Designing a minibinder against an HPr domain-containing protein

The target is an HPr domain-containing protein from Paenibacillaceae, and the sequence shown may be just one domain of it.

Target sequence: MRVHQFTVQSNLDRAHLLRIANEASRFASDIRVSFGPDTNRREVDVKSLLGMMLTIIPANTEICLTTRGKDELEALEYVQSLFEQIIIAPSM

The starting design is a helical minibinder of 67 residues: QNYSDKEQHREAFEAMLELIEKNEGPGARYRFEQKVKRLKEEAKSEDEYFNLFDKLAKKYLLKILAQ

A model of the two together, with the target as the first chain:
């Protein structure tokens, strides 16, 4: 199991989260993202298009990315880059 | 939040309708509604219906992402 925490600096809108889910589907590992206050922490399966469609992550949110499986290191590195690359945003 | 599978499904269905209409228009929304209605009629159980809905929704979401 691999775990990485980082802060989302801009809003991740629905389209970006759906694209992350689509790209993450190539990995065999279980991939989870968790966030929110300790009293109401949310956890979403990153490979779930429907789960990600229903997810809202505001700017300045600390997220915890977790991967578990045979390709967990590759999955963590790639999916982390998708979250960070989308924050940099190609539509600028 | 402990939503039942039915509550989560309702939320997902409404989100799909909104997303399809925004990206493909009201005609596509109507056709999606009709496909879901047929899945409900053909499914042997509620669990089978949810699985079929999930597959249909993923197909639509992937199509929207390809645009």
């Amino acid at each position: 199991m691999r775990v990485h925490q980082f802060t989302v600096q801009s809003n991740l809108d629905r389209a970006h989260l759906l694209r992350i889910a689509n790209e993450a589907s190539r990995f065999a590992s279980d991939i989870r993202v968790s966030f929110g206050p300790d009293t109401n922490r949310r956890e979403v399966d990153v490979k779930s298009l429907l789960g990600m469609m229903l997810t809202i992550i505001p700017a300045n949110t600390e997220i915890c990315l977790t991967t578990r499986g045979k390709d967990e290191l590759e999955a963590l590195e790639y999916v982390q880059s998708l979250f960070e690359q989308i924050i940099i945003a190609p539509s600028m | 939040q402990n939503y039942s599978d039915k509550e989560q499904h309702r939320e997902a269905f409404e989100a799909m309708l909104e997303l399809i209409e925004k990206n493909e228009g009201p005609g596509a929304r109507y056709r999606f509604e009709q496909k879901v209605k047929r899945l409900k009629e053909e499914a042997k159980s509620e669990d089978e219906y949810f699985n079929l809905f999930d597959k249909l929704a993923k197909k639509y979401l992937l199509k929207i992402l390809a645009q």

The site lies on the target's helices, where L18, L49, L50, M53 and L54 offer a hydrophobic surface alongside the polar R14, R19 and N22. The binder meets it with A15, M16 and L19 from helix 1 and with D54, L61, L62 and L65 from helix 3. All structures and outcomes here are computed rather than measured, so every statement about binding is a prediction drawn from a modelled interface. Each variant is compared with the baseline, meaning the best design so far.

What happens with M16N, in helix 1, where the binder's methionine rests against target M53? The predicted effect is strongly negative, and the starting design remains the baseline. The variant finds no reliable placement on the target, probably because a short, polar asparagine cannot replace methionine's hydrophobic contact.

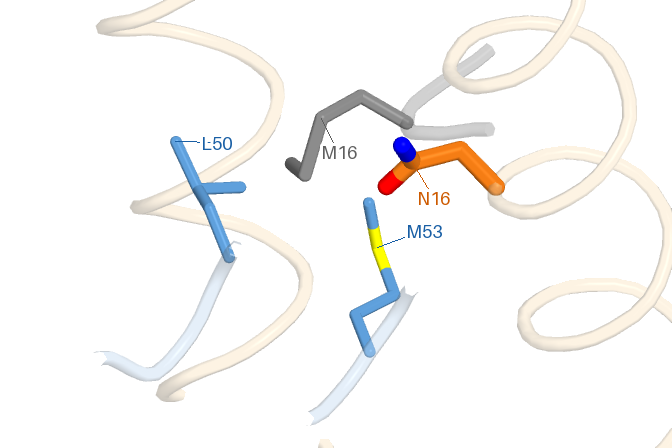
Binder M16N near target L50 and M53, with the old side chain in gray, the new one in orange and target residues in blue. Throughout, dashed lines are the polar contacts of just the one model drawn; a bond that most other predictions lack is treated as absent in the text.

How does L19Y fare, given that this helix 1 leucine touches target R14 and M53? It performs about the same in silico and is not kept. The tyrosine still meets target R14 but exchanges M53 for L18, so one contact may roughly make up for the other.

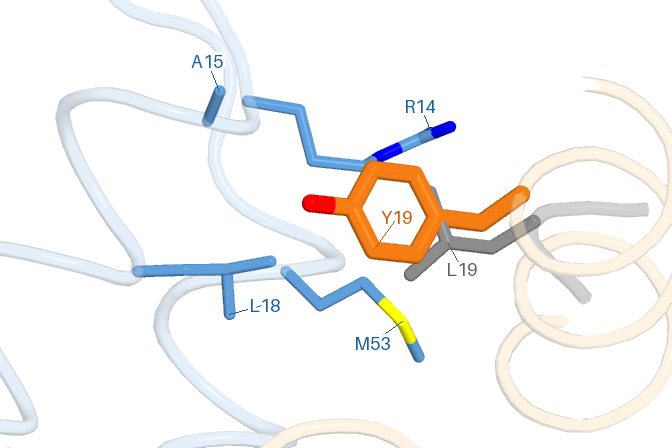
Binder L19Y with target R14, A15, L18 and M53.

What does A57E do in helix 3, where the alanine only grazes target L50? The variant is far inferior by the score and is dropped. No convincing complex is predicted. A likely reason is that glutamate brings both bulk and charge up against a target leucine, where it would shed water without finding a polar partner.

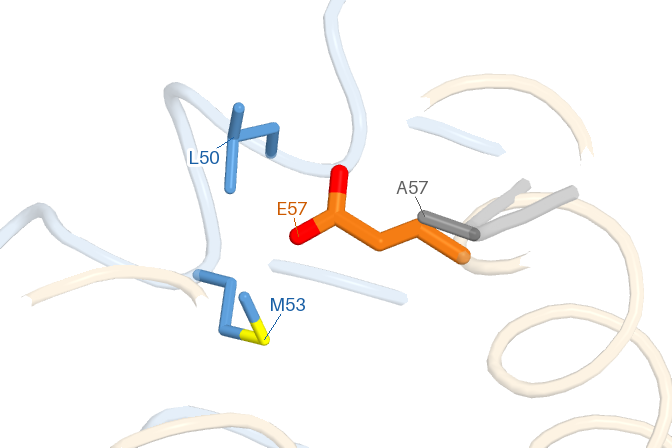
Binder A57E beside target L50 and M53.

What comes of D54K, which reverses the charge of a helix 3 residue lying against target L50? The modelled interaction gets stronger, and D54K enters the baseline. The lysine touches the same target leucine. Its longer hydrocarbon stem may suit that neighbour better than aspartate's carboxylate does, though the change in charge could also matter.

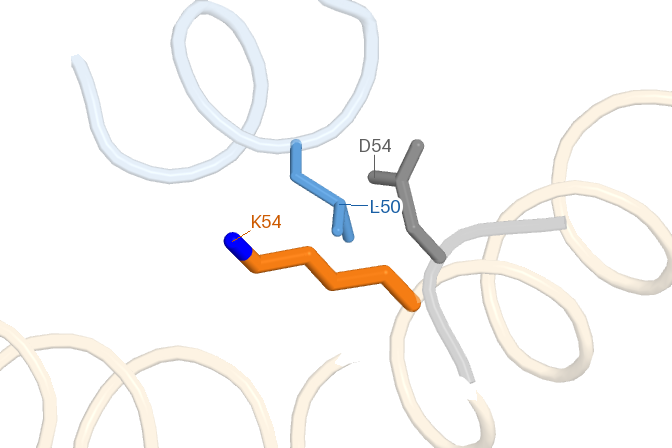
Binder D54K next to target L50.

How does the design respond to A15I, which enlarges a helix 1 alanine in contact with target M53? This variant outperforms the baseline in silico, so A15I is carried forward with D54K. The isoleucine keeps target M53 and also reaches target R14. Elsewhere, binder A12 loses its packing against target L54, and binder E18 loses a salt bridge to target R14. The added packing from isoleucine appears to outweigh both losses.

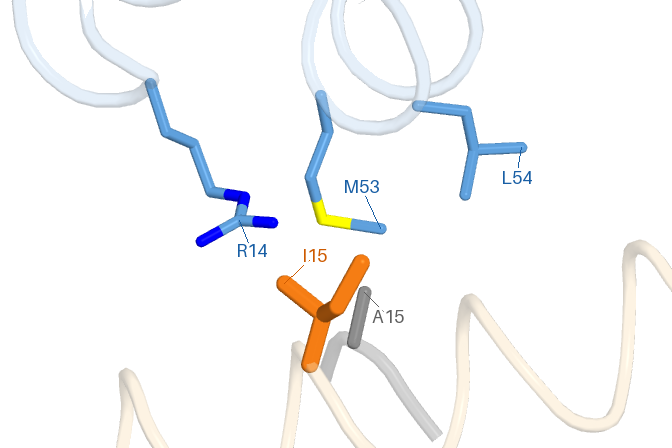
Binder A15I with target R14, M53 and L54.

Does it matter when Q8A trims a helix 1 glutamine that leans on target L54? The predicted effect is about neutral, and the baseline keeps Q8. Alanine hardly reaches that leucine, which suggests that the glutamine's contact contributes little.

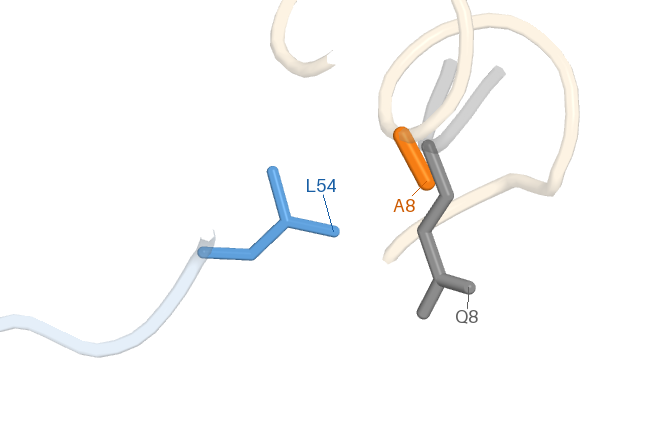
Binder Q8A near target L54.

What follows from M16W, which puts a large aromatic ring in place of the helix 1 methionine touching target M53? The variant underperforms by a wide margin in silico and is set aside. As with asparagine, no dependable bound arrangement emerges. Hydrophobic character alone seems insufficient here, and the rigid ring may not fit where a flexible methionine does.

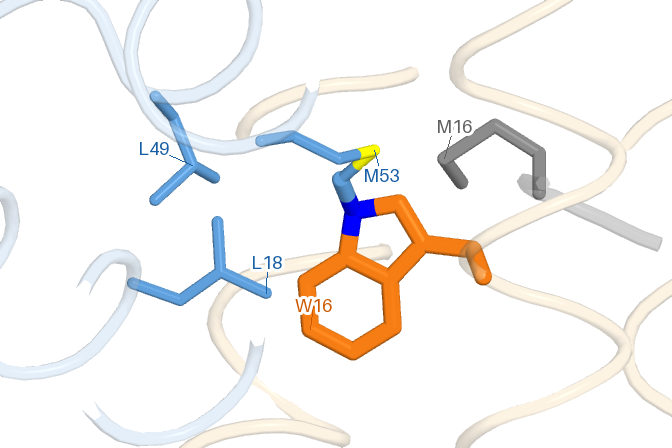
Binder M16W with target L18, L49 and M53.

What about L19E, which places an acid where the helix 1 leucine meets target R14 and M53? The modelled interaction gets weaker, so leucine stays. Glutamate lies against target R14 and forms a salt bridge with it, but the contact with target M53 disappears. An ion pair that competes with water probably cannot repay the lost hydrophobic packing.

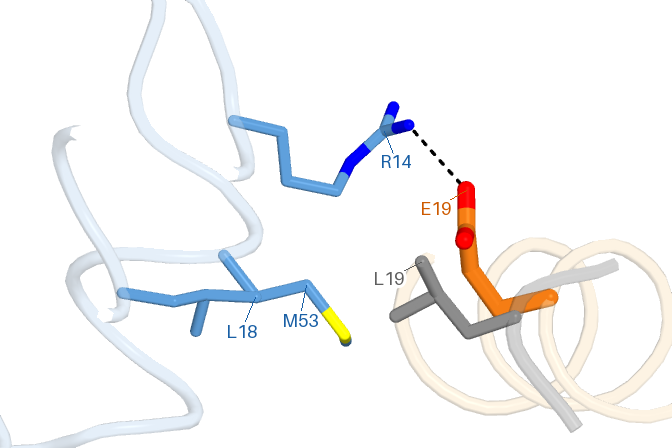
Binder L19E with target R14, L18 and M53.

How does A66L turn out, at the end of helix 3, where alanine just brushes target M92? It is inferior by the score and is not adopted. The leucine makes no consistent contact with the target. It may simply add exposed hydrophobic surface, although the contacts do not establish a cause.

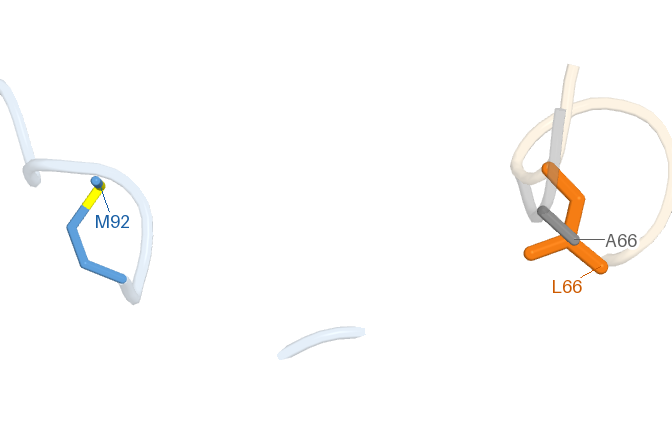
Binder A66L near target M92.

And what of A66W, a larger substitution for the same alanine with its faint contact to target M92? The predicted effect is negative and large, and alanine is retained. The tryptophan only skims target N22, while binder K58 gains a contact with target L49. Neither larger residue tried at position 66 finds a snug place on the target, but that leaves the size of this loss unexplained.

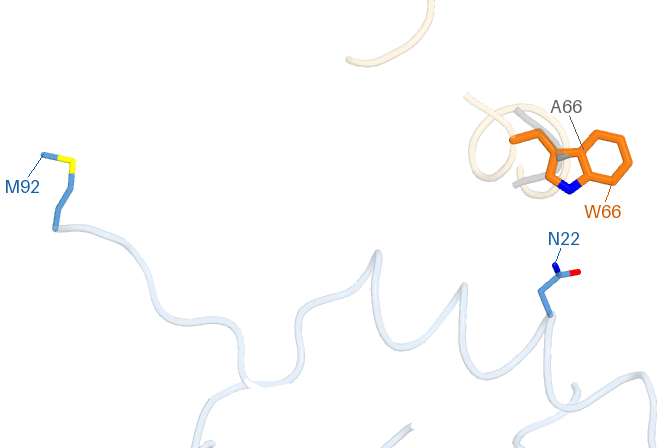
Binder A66W with target N22 and M92.

What is the result of A12L, at a helix 1 alanine that lightly touches target M53 and L54? The modelled interaction gets much weaker, and the baseline is unchanged. Yet the leucine packs against target L50, M53 and L54, and binder K58 now meets target L50. The extra bulk may crowd the interface or shift how the helices sit, so more contact need not mean a better fit.

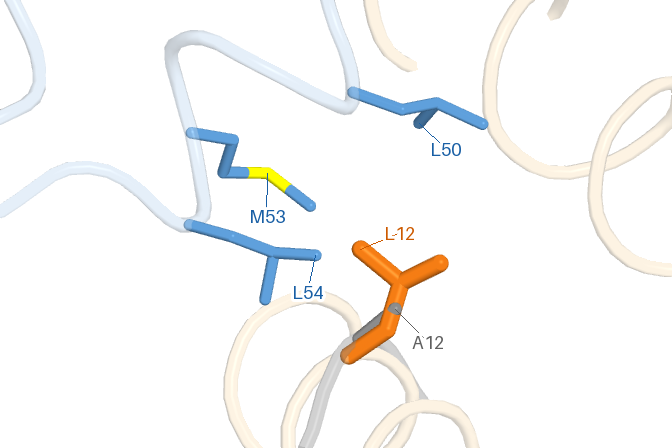
Binder A12L with target L50, M53 and L54.

How does E18W compare, now that this helix 1 glutamate has no stable contact with the target? It underperforms in silico and is left behind. Tryptophan makes no stable contact either, so the interface offers no direct explanation. Losing a soluble, helix-friendly residue, or a negative charge near target R14, might play a part.

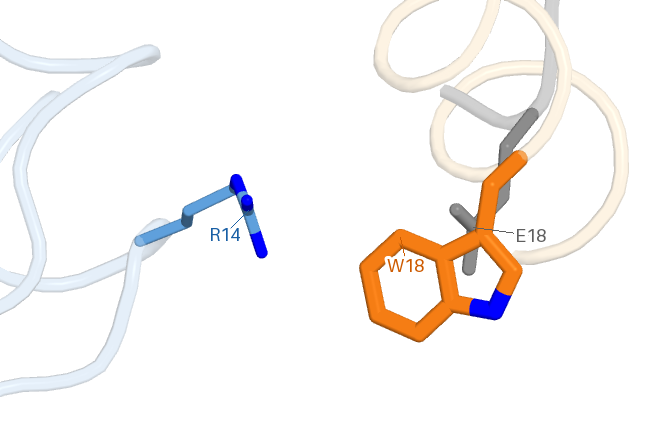
Binder E18W near target R14.

What does E24L bring, at another helix 1 glutamate with no lasting target contact? The variant is superior by the score, and E24L joins D54K and A15I in the baseline. The leucine does not engage the target either, so contacts cannot account for the gain. An indirect effect on the binder's own packing or charge is possible.

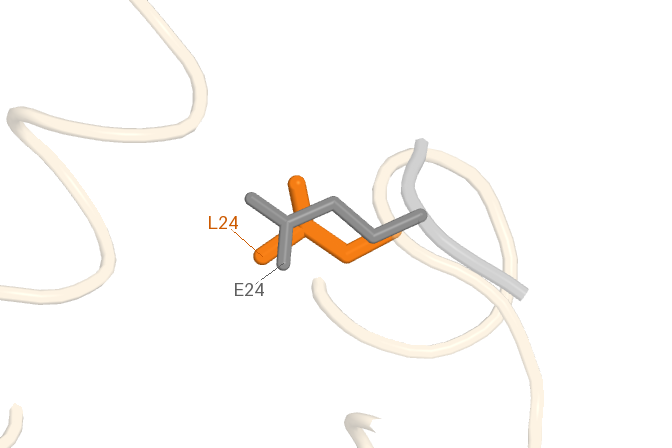
Binder E24L, with no target residue close enough to be drawn.

What happens when L19Y is made in this baseline, where the leucine still touches target R14 and M53? This time the predicted effect is strongly negative, and leucine is kept. Tyrosine again meets target R14 and L18 and gives up M53, while binder A12 gains contact with target L54 and binder K58 with target L49. The substitution was neutral in the starting design, so its effect seems to depend on its surroundings. Binder I15, one helical turn away, may leave less room for the ring, but no variant separates that change from D54K and E24L.

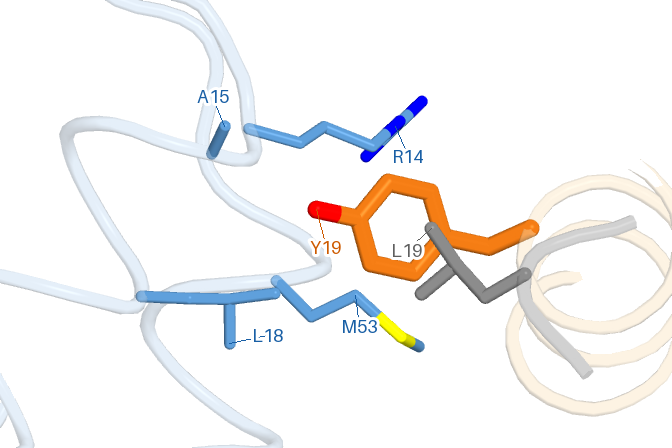
Binder L19Y alongside target R14, A15, L18 and M53.

How does K58W play out, at a helix 3 lysine in marginal contact with target L49? It underperforms severely in silico and is discarded. The prediction no longer settles on a credible complex. Tryptophan may be too bulky for a spot where lysine can bend away toward water.

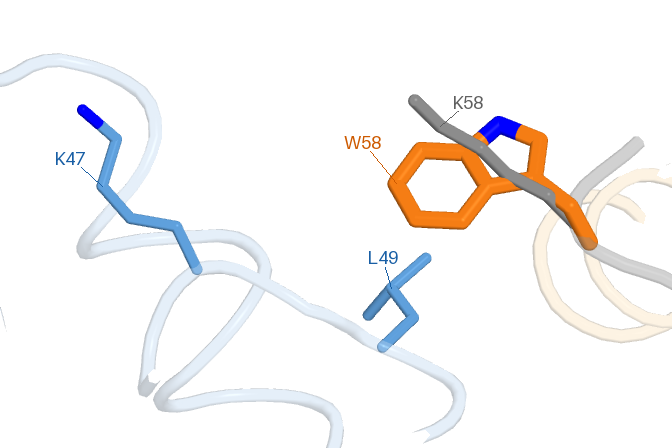
Binder K58W with target K47 and L49.

What is the effect of S4P, near the start of helix 1, where serine has no regular contact with the target? The variant is about level by the score, so serine remains. Proline also stays clear of the target, although binder Y3 gains a contact with target L54. Proline is often tolerated in the first turn of a helix, which may explain the lack of a penalty.

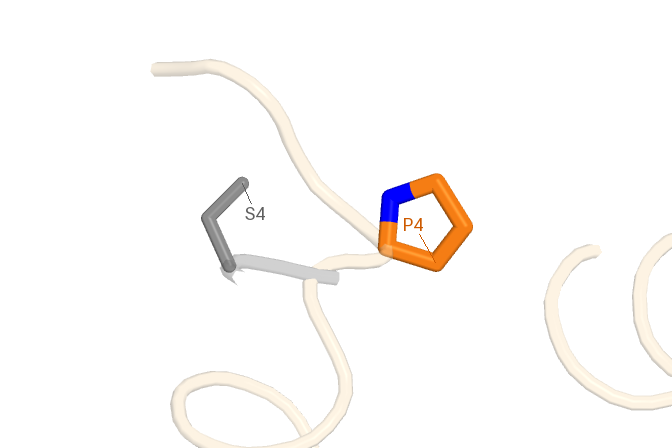
Binder S4P, with the old binder laid onto the new pose and no target residue near enough to be drawn.

Where does M16F lead, with phenylalanine replacing the helix 1 methionine that sits against target M53? It is far inferior by the score, and methionine stays. Once again the binder cannot be placed on the target with confidence. Taken with asparagine and tryptophan, this suggests that the position needs a side chain that is both nonpolar and slender.

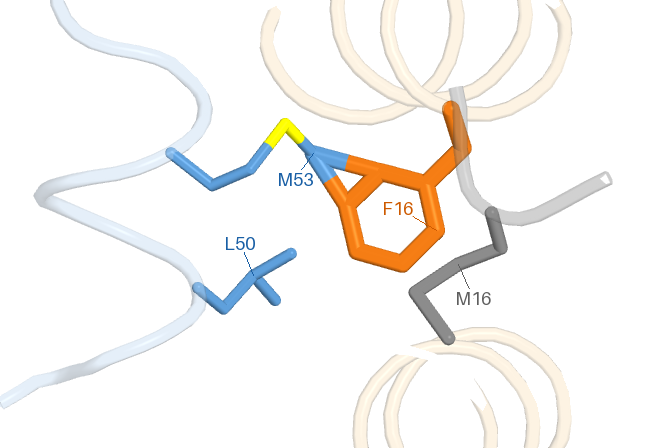
Binder M16F with target L50 and M53.

The best design overall carries A15I, E24L and D54K. It far outperforms the starting design in silico, and its interface is predicted with confidence.

Final sequence: QNYSDKEQHREAFEIMLELIEKNLGPGARYRFEQKVKRLKEEAKSEDEYFNLFKKLAKKYLLKILAQ

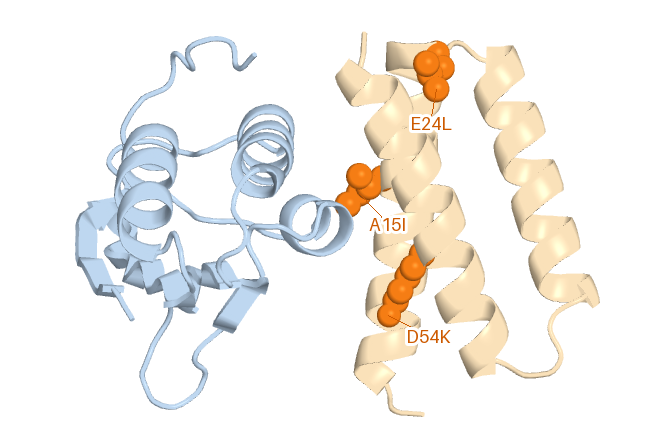
The whole final complex, with the target in pale blue, the binder in pale orange and the side chains that differ from the start as orange spheres.

What does this target want from a binder? The predictions favor a closely fitted, mostly hydrophobic face built from two helices. On helix 1, binder I15, M16 and L19 gather around target M53, with I15 and L19 also meeting target R14, and binder E11 lies against target L54. On helix 3, binder K54 and A57 cover target L50. Binder L61 touches target L18, L49, L50 and M53, binder L62 touches target L49, and binder L65 reaches target L18, R19, N22 and L49. Those three binder leucines and E11 are never varied, so their importance is inferred from contacts alone.

Among the binder side chains tried, the predictions favor isoleucine over alanine at 15, flexible methionine at 16, leucine at 19 and lysine over aspartate at 54. Away from the interface they also favor leucine at 24, for reasons that remain unclear. They prefer small alanines at 12, 57 and 66, and the existing charged residues over tryptophan at 18 and 58, while positions 4 and 8 tolerate the substitutions tested. They weigh against putting polar or acidic groups into the hydrophobic centre, trading the contact with target M53 for a salt bridge, and adding aromatic bulk in or around the interface.